Student: The target is a VOC domain-containing protein, or possibly one domain of it: MKNVTVSWFEIPVQNMERAIAFYETVFDCKLHRQQMGEIDMAWFPWDEAGKGAGGSLVKNDEFYLPSADGVQIYFSSENVDTEIAKVGKAGGKVLSPKKEIAPDIGFMALFMDTEGNRISLHSNQ

The starting design is a 70-residue minibinder: QYSEEEIEREFRRIAERHDVDLEIEFINDEEFRAVFRFKDGSGKLEVKSEKKYARRVFYAADSILNPRNQ

A model of the two together, with the target as the first chain:
Amino acid sequence: MKNVTVSWFEIPVQNMERAIAFYETVFDCKLHRQQMGEIDMAWFPWDEAGKGAGGSLVKNDEFYLPSADGVQIYFSSENVDTEIAKVGKAGGKVLSPKKEIAPDIGFMALFMDTEGNRISLHSNQ
Amino acid sequence: QYSEEEIEREFRRIAERHDVDLEIEFINDEEFRAVFRFKDGSGKLEVKSEKKYARRVFYAADSILNPRNQ
């Protein structure tokens, strides 16, 4: 049986300090800043023994360009209202408030981060 | 977490996959430095990090070493 999963994700940013502040506020977390050669990274909290992929904010103007029209990431949440309520004050923009996708699928919400990326959230309640 | 032997083995696999030279130093019980050098002398990727972050470094280094010519 073939199963396809995400192993690592990267979110491009133009202003790393601004992006870190945004994601730390929205997710009530702390990112770990790490320089990788000339590329600036900030790693999301990740339980490496658990489920899900780790990932990074990445700044490199040559190859990591934010976009509202690219690939979307859905972050898991206990309740998407929690994160969405913080987006505006953190400097982002709510694009879709919490909405039910379908019975037994759960809820989604959509925001634009400070960098211009469209980011999705999903929760079961 | 990862032992020094496991960290070196994974970095060696990354270096082989990208056809780069690897130099690794375990600075102390917590820290390491890895340098991946392009064989044509055009540049390097140098990382100093902690062993507890090794898995993140594996992903990040592998991603950065991919060719990015568009």

How does it sit on the target?

Tutor: Its third strand runs along target Gln34, Met36 and Gly37, and the following loop rests Tyr53 against target His32 and Trp43. Its second helix covers a largely hydrophobic patch including target Trp8, Met36, Met41, Trp43 and Trp46. All structures and outcomes here are a structural model's predictions, plausible but unverified by measurement.

Student: Binder Ser49 hydrogen-bonds to target Gln34, and Tyr59 lies against target Ser7, Trp8 and Trp46. With aspartate in place of Ser49 and leucine in place of Tyr59, which way would binding move?

Tutor: Downward, most likely. The mutant cannot be placed reliably on the target, and neither substitution can be blamed alone. The starting design remains the parent sequence, the best so far, on which the next mutant is built.

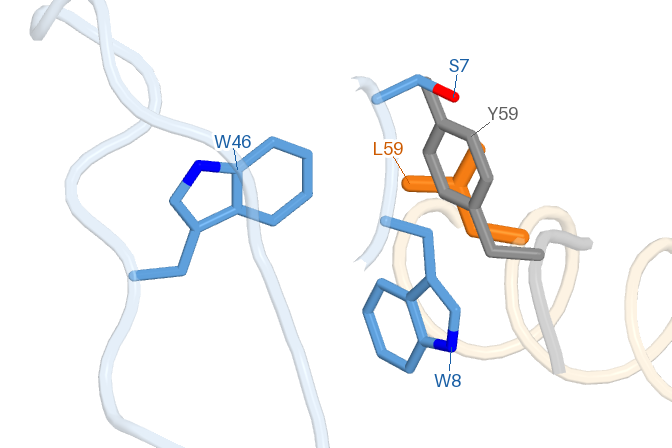
Leucine in place of Tyr59 near target Ser7, Trp8 and Trp46, with the old side chain gray, the new one orange and target residues blue. Only one of the repeated predictions is pictured each time, with dashes for its possible hydrogen bonds; the text follows the consensus of the predictions, so the two can differ.

Student: Ala61 only grazes target Met36. Is phenylalanine in place of Ala61 expected to increase affinity?

Tutor: No, a decrease is expected. No dependable binding arrangement emerges, perhaps because the ring lacks room.

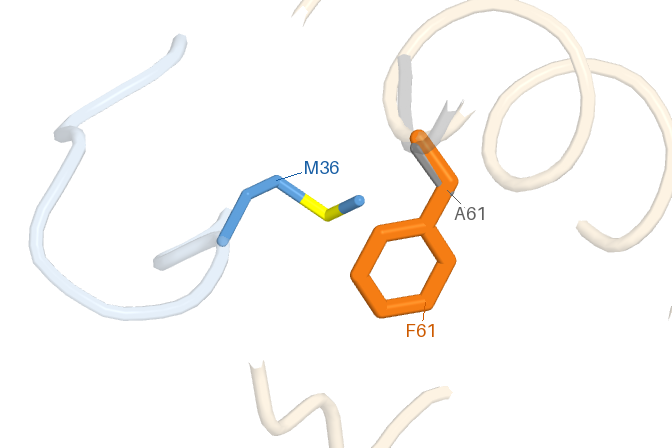
Phenylalanine in place of Ala61, near target Met36.

Student: Lys52 brushes target Glu48. What would you expect leucine in place of Lys52 to do to binding, if anything?

Tutor: Probably nothing. Leucine makes no lasting target contact, suggesting that this loop side chain contributes little. The parent sequence stays.

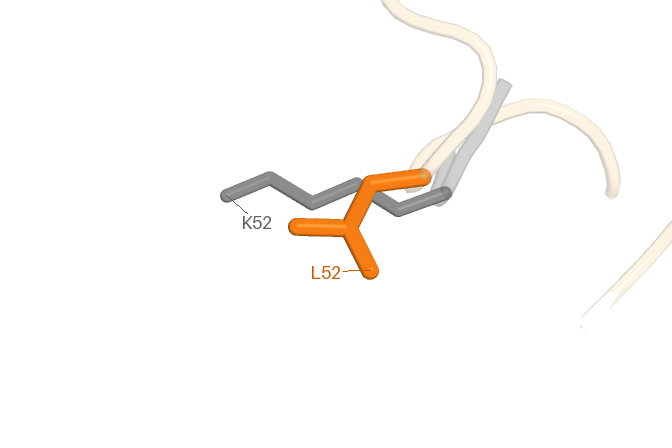
Leucine in place of Lys52, with no target residue close enough to show.

Student: Glu46 shares a backbone hydrogen bond with target Gly37, and Tyr59 still meets target Ser7, Trp8 and Trp46. Can a mutant with aspartate in place of Glu46 and lysine in place of Tyr59 out-bind the parent sequence?

Tutor: Yes, it is predicted to. Asp46 keeps the backbone bond, while Lys59 hydrogen-bonds to target Ser7 and lies along target Trp8. A long carbon chain with a polar tip may suit that pair, though the two substitutions' effects cannot be separated. Both enter the parent sequence.

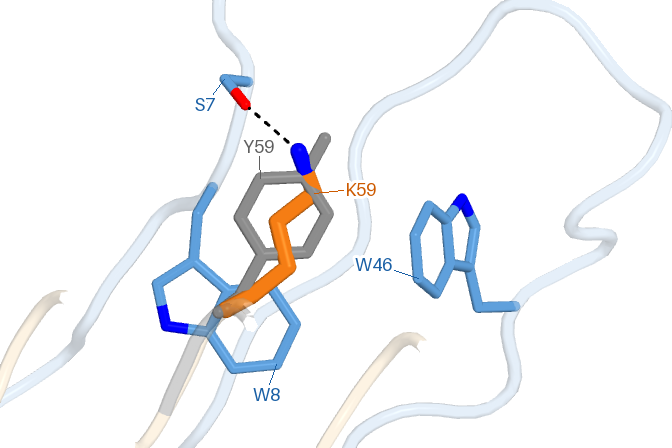
Lysine in place of Tyr59, near target Ser7, Trp8 and Trp46.

Student: On the strand, Leu45 rests against target Met36. What's the likely effect of arginine in place of Leu45?

Tutor: Likely a loss in binding. Arginine leaves target Met36 and only skims target Gly37, and binder Tyr53 loses its hydrogen bond to target His32. A charged group is probably a poorer neighbour for methionine.

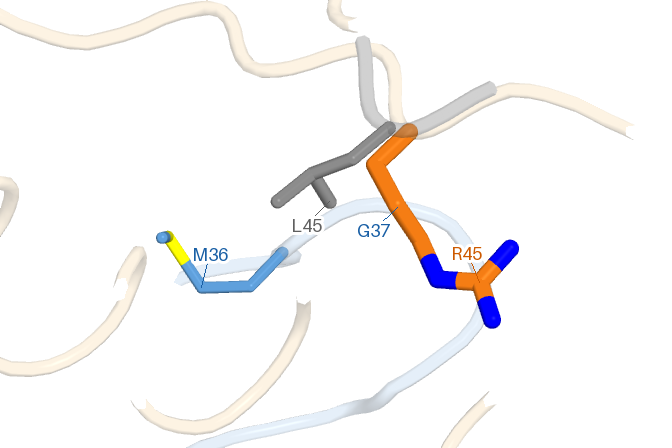
Arginine in place of Leu45, near target Met36 and Gly37.

Student: Arg55 contacts target Trp46 and Glu48, hydrogen-bonding to the latter's backbone, while Ile64 nestles among target Met36, Ile39 and Met41. Does binding survive phenylalanine in place of both Arg55 and Ile64 intact?

Tutor: No, it is predicted to weaken sharply, with no reliable placement. A lost hydrogen bond or crowding by the rings could be responsible.

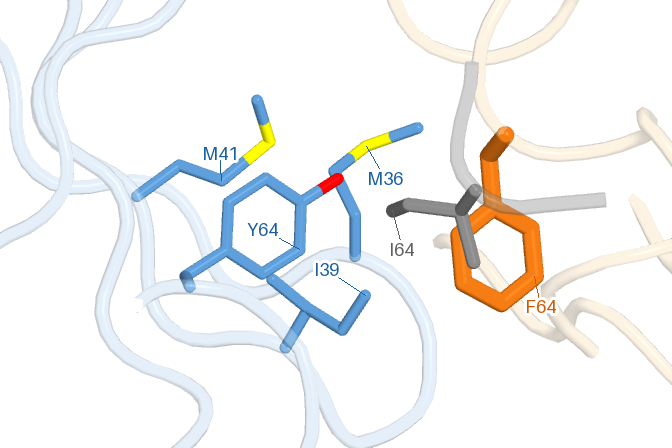
Phenylalanine in place of Ile64, near target Met36, Ile39, Met41 and Tyr64.

Student: Val57 sits against target Trp43. If the parent sequence acquires lysine in place of Val57, where would binding go?

Tutor: Far downward, most likely. The complex becomes uncertain, plausibly because a charge is forced into a hydrophobic contact.

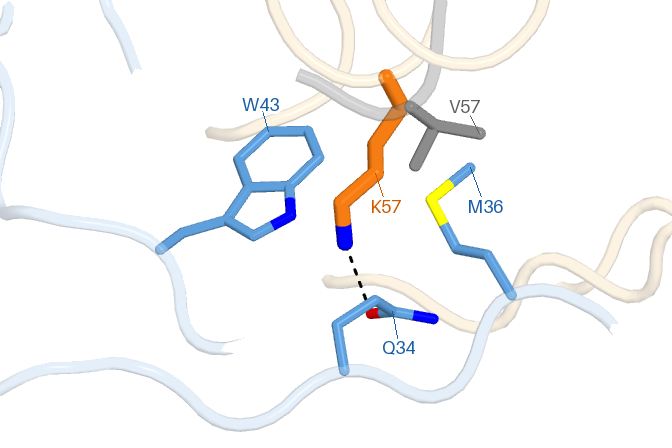
Lysine in place of Val57, near target Gln34, Met36 and Trp43.

Student: Binder Lys48 hydrogen-bonds through its backbone to target Gln34, and Ala60 touches target Met36 and Met41. Are serine in place of Lys48 and valine in place of Ala60 expected to raise affinity?

Tutor: No, little change is expected. Ser48 keeps the backbone bond, and Val60 additionally reaches target Trp8 and Trp43. Binder Arg55 trades its hydrogen bond to target Glu48 for a salt bridge, while binder Tyr53 and Ser63 lose hydrogen bonds. Gains and losses may cancel, and neither substitution is kept.

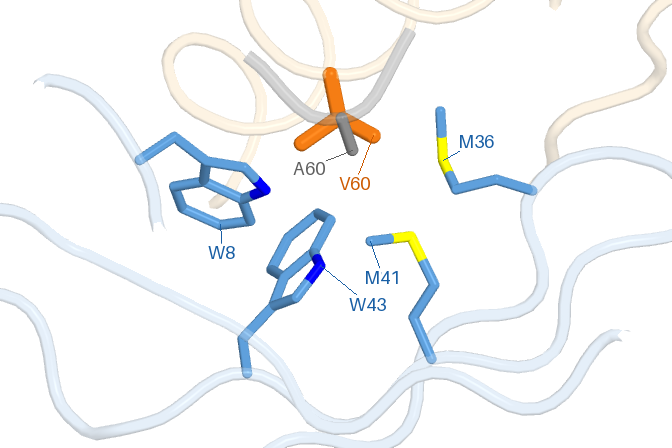
Valine in place of Ala60, near target Trp8, Met36, Met41 and Trp43.

Student: Ala61 still scarcely reaches target Met36. What would phenylalanine in place of Ala61 do to binding in the current parent sequence?

Tutor: Probably weaken it. Placement is again unreliable, consistent with too little room in either background.

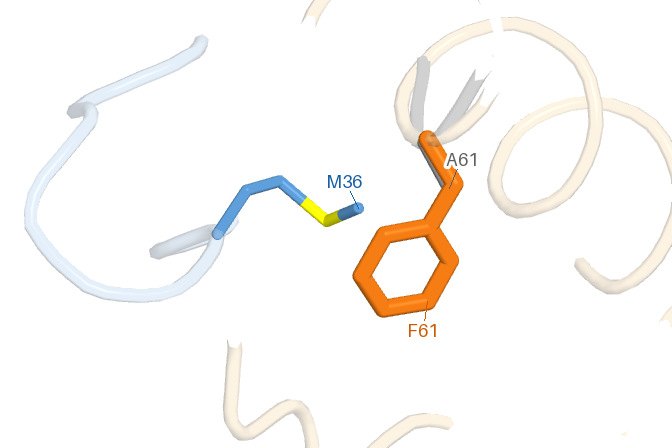
Phenylalanine in place of Ala61, beside target Met36.

Student: Pro67, late in the second helix, has no persistent target contact. Can a mutant with leucine in place of Pro67 out-bind the parent sequence?

Tutor: Yes, according to the prediction. Leu67 settles against target Phe63 and Tyr64, although binder Arg68 loses contact with that phenylalanine. Leucine probably extends the hydrophobic interface and may suit a helix better than proline. It joins the parent sequence.

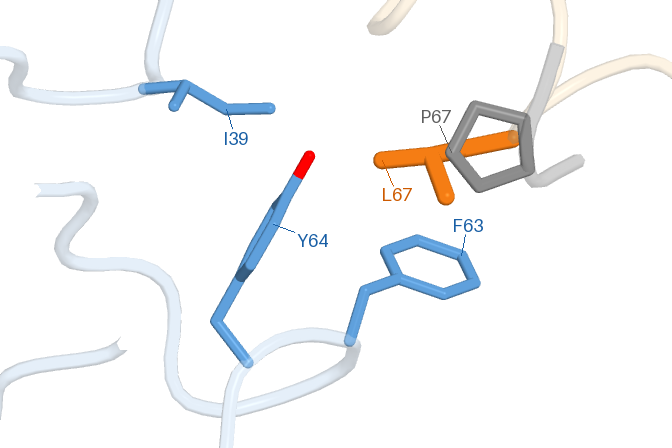
Leucine in place of Pro67, near target Ile39, Phe63 and Tyr64.

Student: Lys59 hydrogen-bonds to target Ser7 and leans on target Trp8. What's the likely effect of histidine in place of Lys59?

Tutor: Likely no real change. Histidine contacts target Ser7, Trp8 and Trp46, and binder Ser63 gains a hydrogen bond to target Tyr64, perhaps offsetting the one lost with lysine. Lys59 stays.

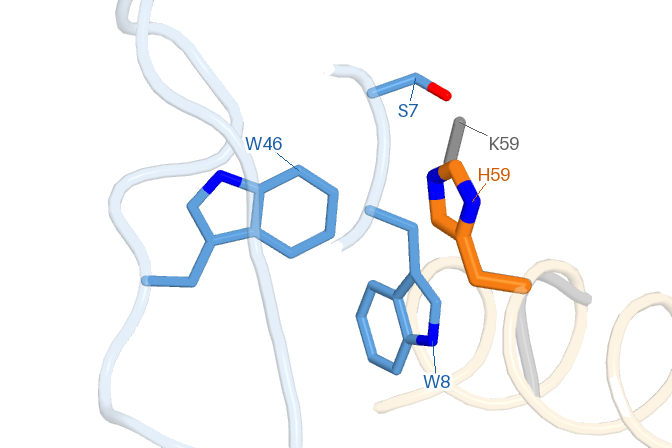
Histidine in place of Lys59, near target Ser7, Trp8 and Trp46.

Student: Asp46 has its backbone bond to target Gly37, and binder Ser63 hydrogen-bonds to target Glu10. Does binding hold up with glutamine in place of Asp46 and isoleucine in place of Ser63?

Tutor: No, a large loss is predicted. Gln46 keeps the backbone bond, but Ile63 finds no stable partner. Binder Tyr53 and Arg55 lose hydrogen bonds, and Arg55 leaves target Trp46 while gaining a salt bridge to target Glu48. Removing a hydroxyl beside the target's Glu10 may hurt, but neither substitution is tested alone.

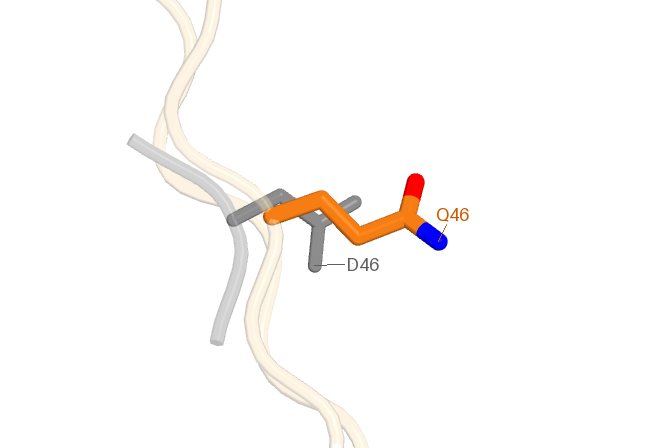
Glutamine in place of Asp46, with no target residue close enough to show.

Student: Lys48 still bonds through its backbone to target Gln34, and Ala60 meets target Met36 and Met41. Given alanine in place of Lys48 and phenylalanine in place of Ala60, which way would binding move?

Tutor: Steeply downward, most likely. The backbone bond persists and Phe60 adds target Trp8 and Trp43, but binder Leu45 loses target Met36, and binder Arg55 loses its hydrogen bond and its contact with target Trp46. The ring may wedge the surfaces apart, though Ala48 could contribute.

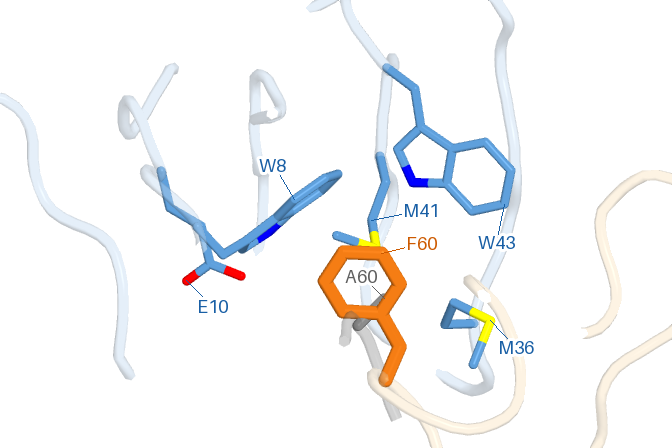
Phenylalanine in place of Ala60, near target Trp8, Glu10, Met36, Met41 and Trp43.

Student: Arg56 touches target Trp8, Trp43 and Trp46 and forms a salt bridge with target Glu48. Is asparagine in place of Arg56 expected to increase affinity?

Tutor: Yes, an increase is expected. Asn56 retains only target Trp43 and Trp46, and binder Arg55 also lets go of target Glu48. However, binder Lys59 now reaches target Trp46, and Ala60 reaches target Trp43. The shorter side chain may let the helix settle more snugly. Asn56 is carried forward.

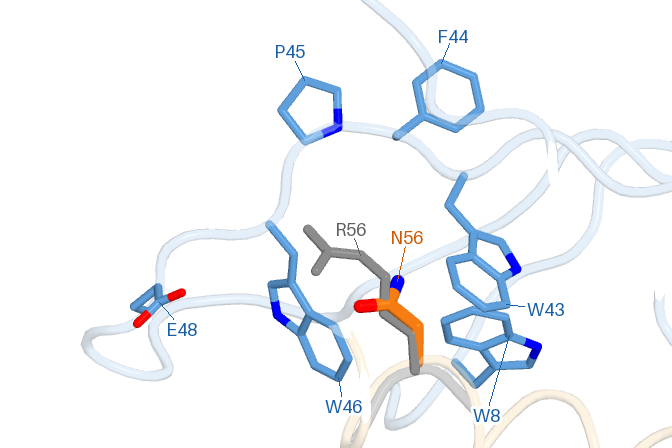
Asparagine in place of Arg56, near target residues including Trp8, Trp43, Trp46 and Glu48.

Student: Lys48 keeps its backbone bond to target Gln34, while Lys59 bonds to target Ser7 and contacts target Trp8 and Trp46. What would leucine in place of Lys48 and asparagine in place of Lys59 do to binding?

Tutor: Probably weaken it. Leu48 preserves the backbone bond, but Asn59 keeps only target Trp8. Asparagine may be too short, although the leucine cannot be ruled out.

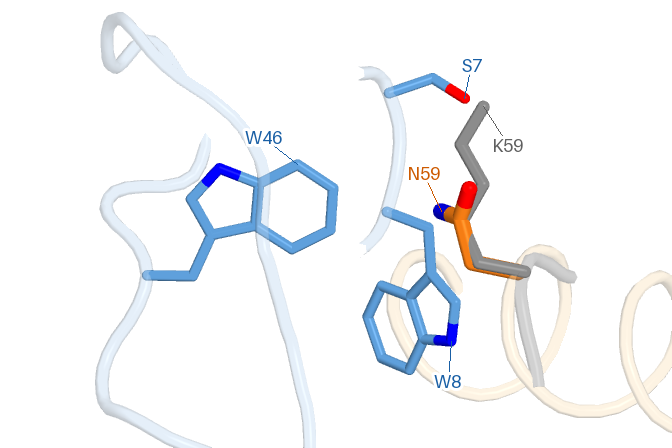
Asparagine in place of Lys59, near target Ser7, Trp8 and Trp46.

Student: Tyr53 lies against target His32 and Trp43, hydrogen-bonding to the histidine. Can a mutant with tryptophan in place of Tyr53 out-bind the parent sequence?

Tutor: No, a tie is predicted. Tryptophan makes the same contacts, so either polar aromatic seems to serve. Tyr53 stays.

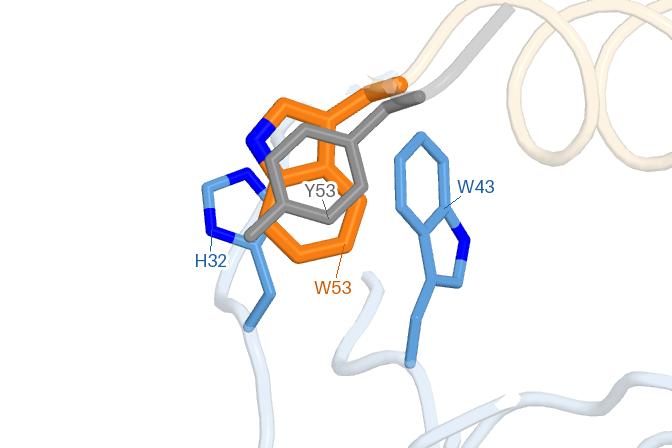
Tryptophan in place of Tyr53, near target His32 and Trp43.

Student: Which design comes out best overall?

Tutor: The one carrying Asp46, Asn56, Lys59 and Leu67, predicted to bind far better than the start, with a confidently modelled interface: QYSEEEIEREFRRIAERHDVDLEIEFINDEEFRAVFRFKDGSGKLDVKSEKKYARNVFKAADSILNLRNQ

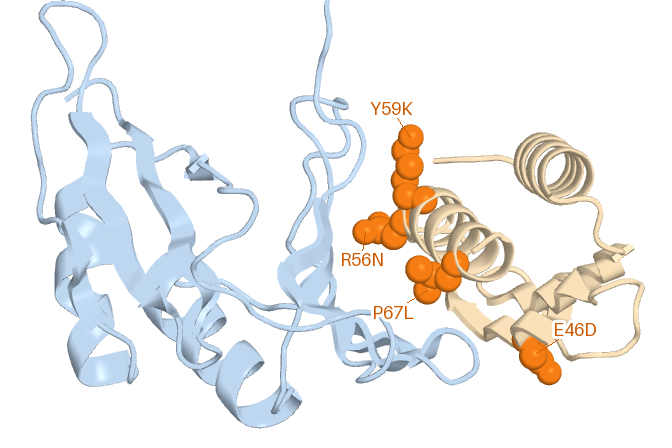
The final complex, with the target pale blue, the binder pale orange and side chains that differ from the start as orange spheres.

Student: What does this target want from a binder?

Tutor: The predictions favor hydrophobic cover of moderate size: binder Leu45 and Val47 on target Met36, Val57 on target Trp43, Ala60 and Ile64 over target Met36 and Met41, and Leu67 against target Phe63 and Tyr64.

Around that core, they favor hydrogen bonds from the binder's strand to target Gln34, a polar aromatic at binder position 53, asparagine over arginine at 56, and lysine or histidine at 59. The best design also keeps Arg55 against target Trp46 and Ser63 bonded to target Glu10.

They argue against positive charge at binder positions 45 and 57, and phenylalanine at 61. Phenylalanine at 55, 60 or 64, isoleucine at 63, aspartate at 49, and leucine or asparagine at 59 also look risky, though that evidence comes only from paired substitutions.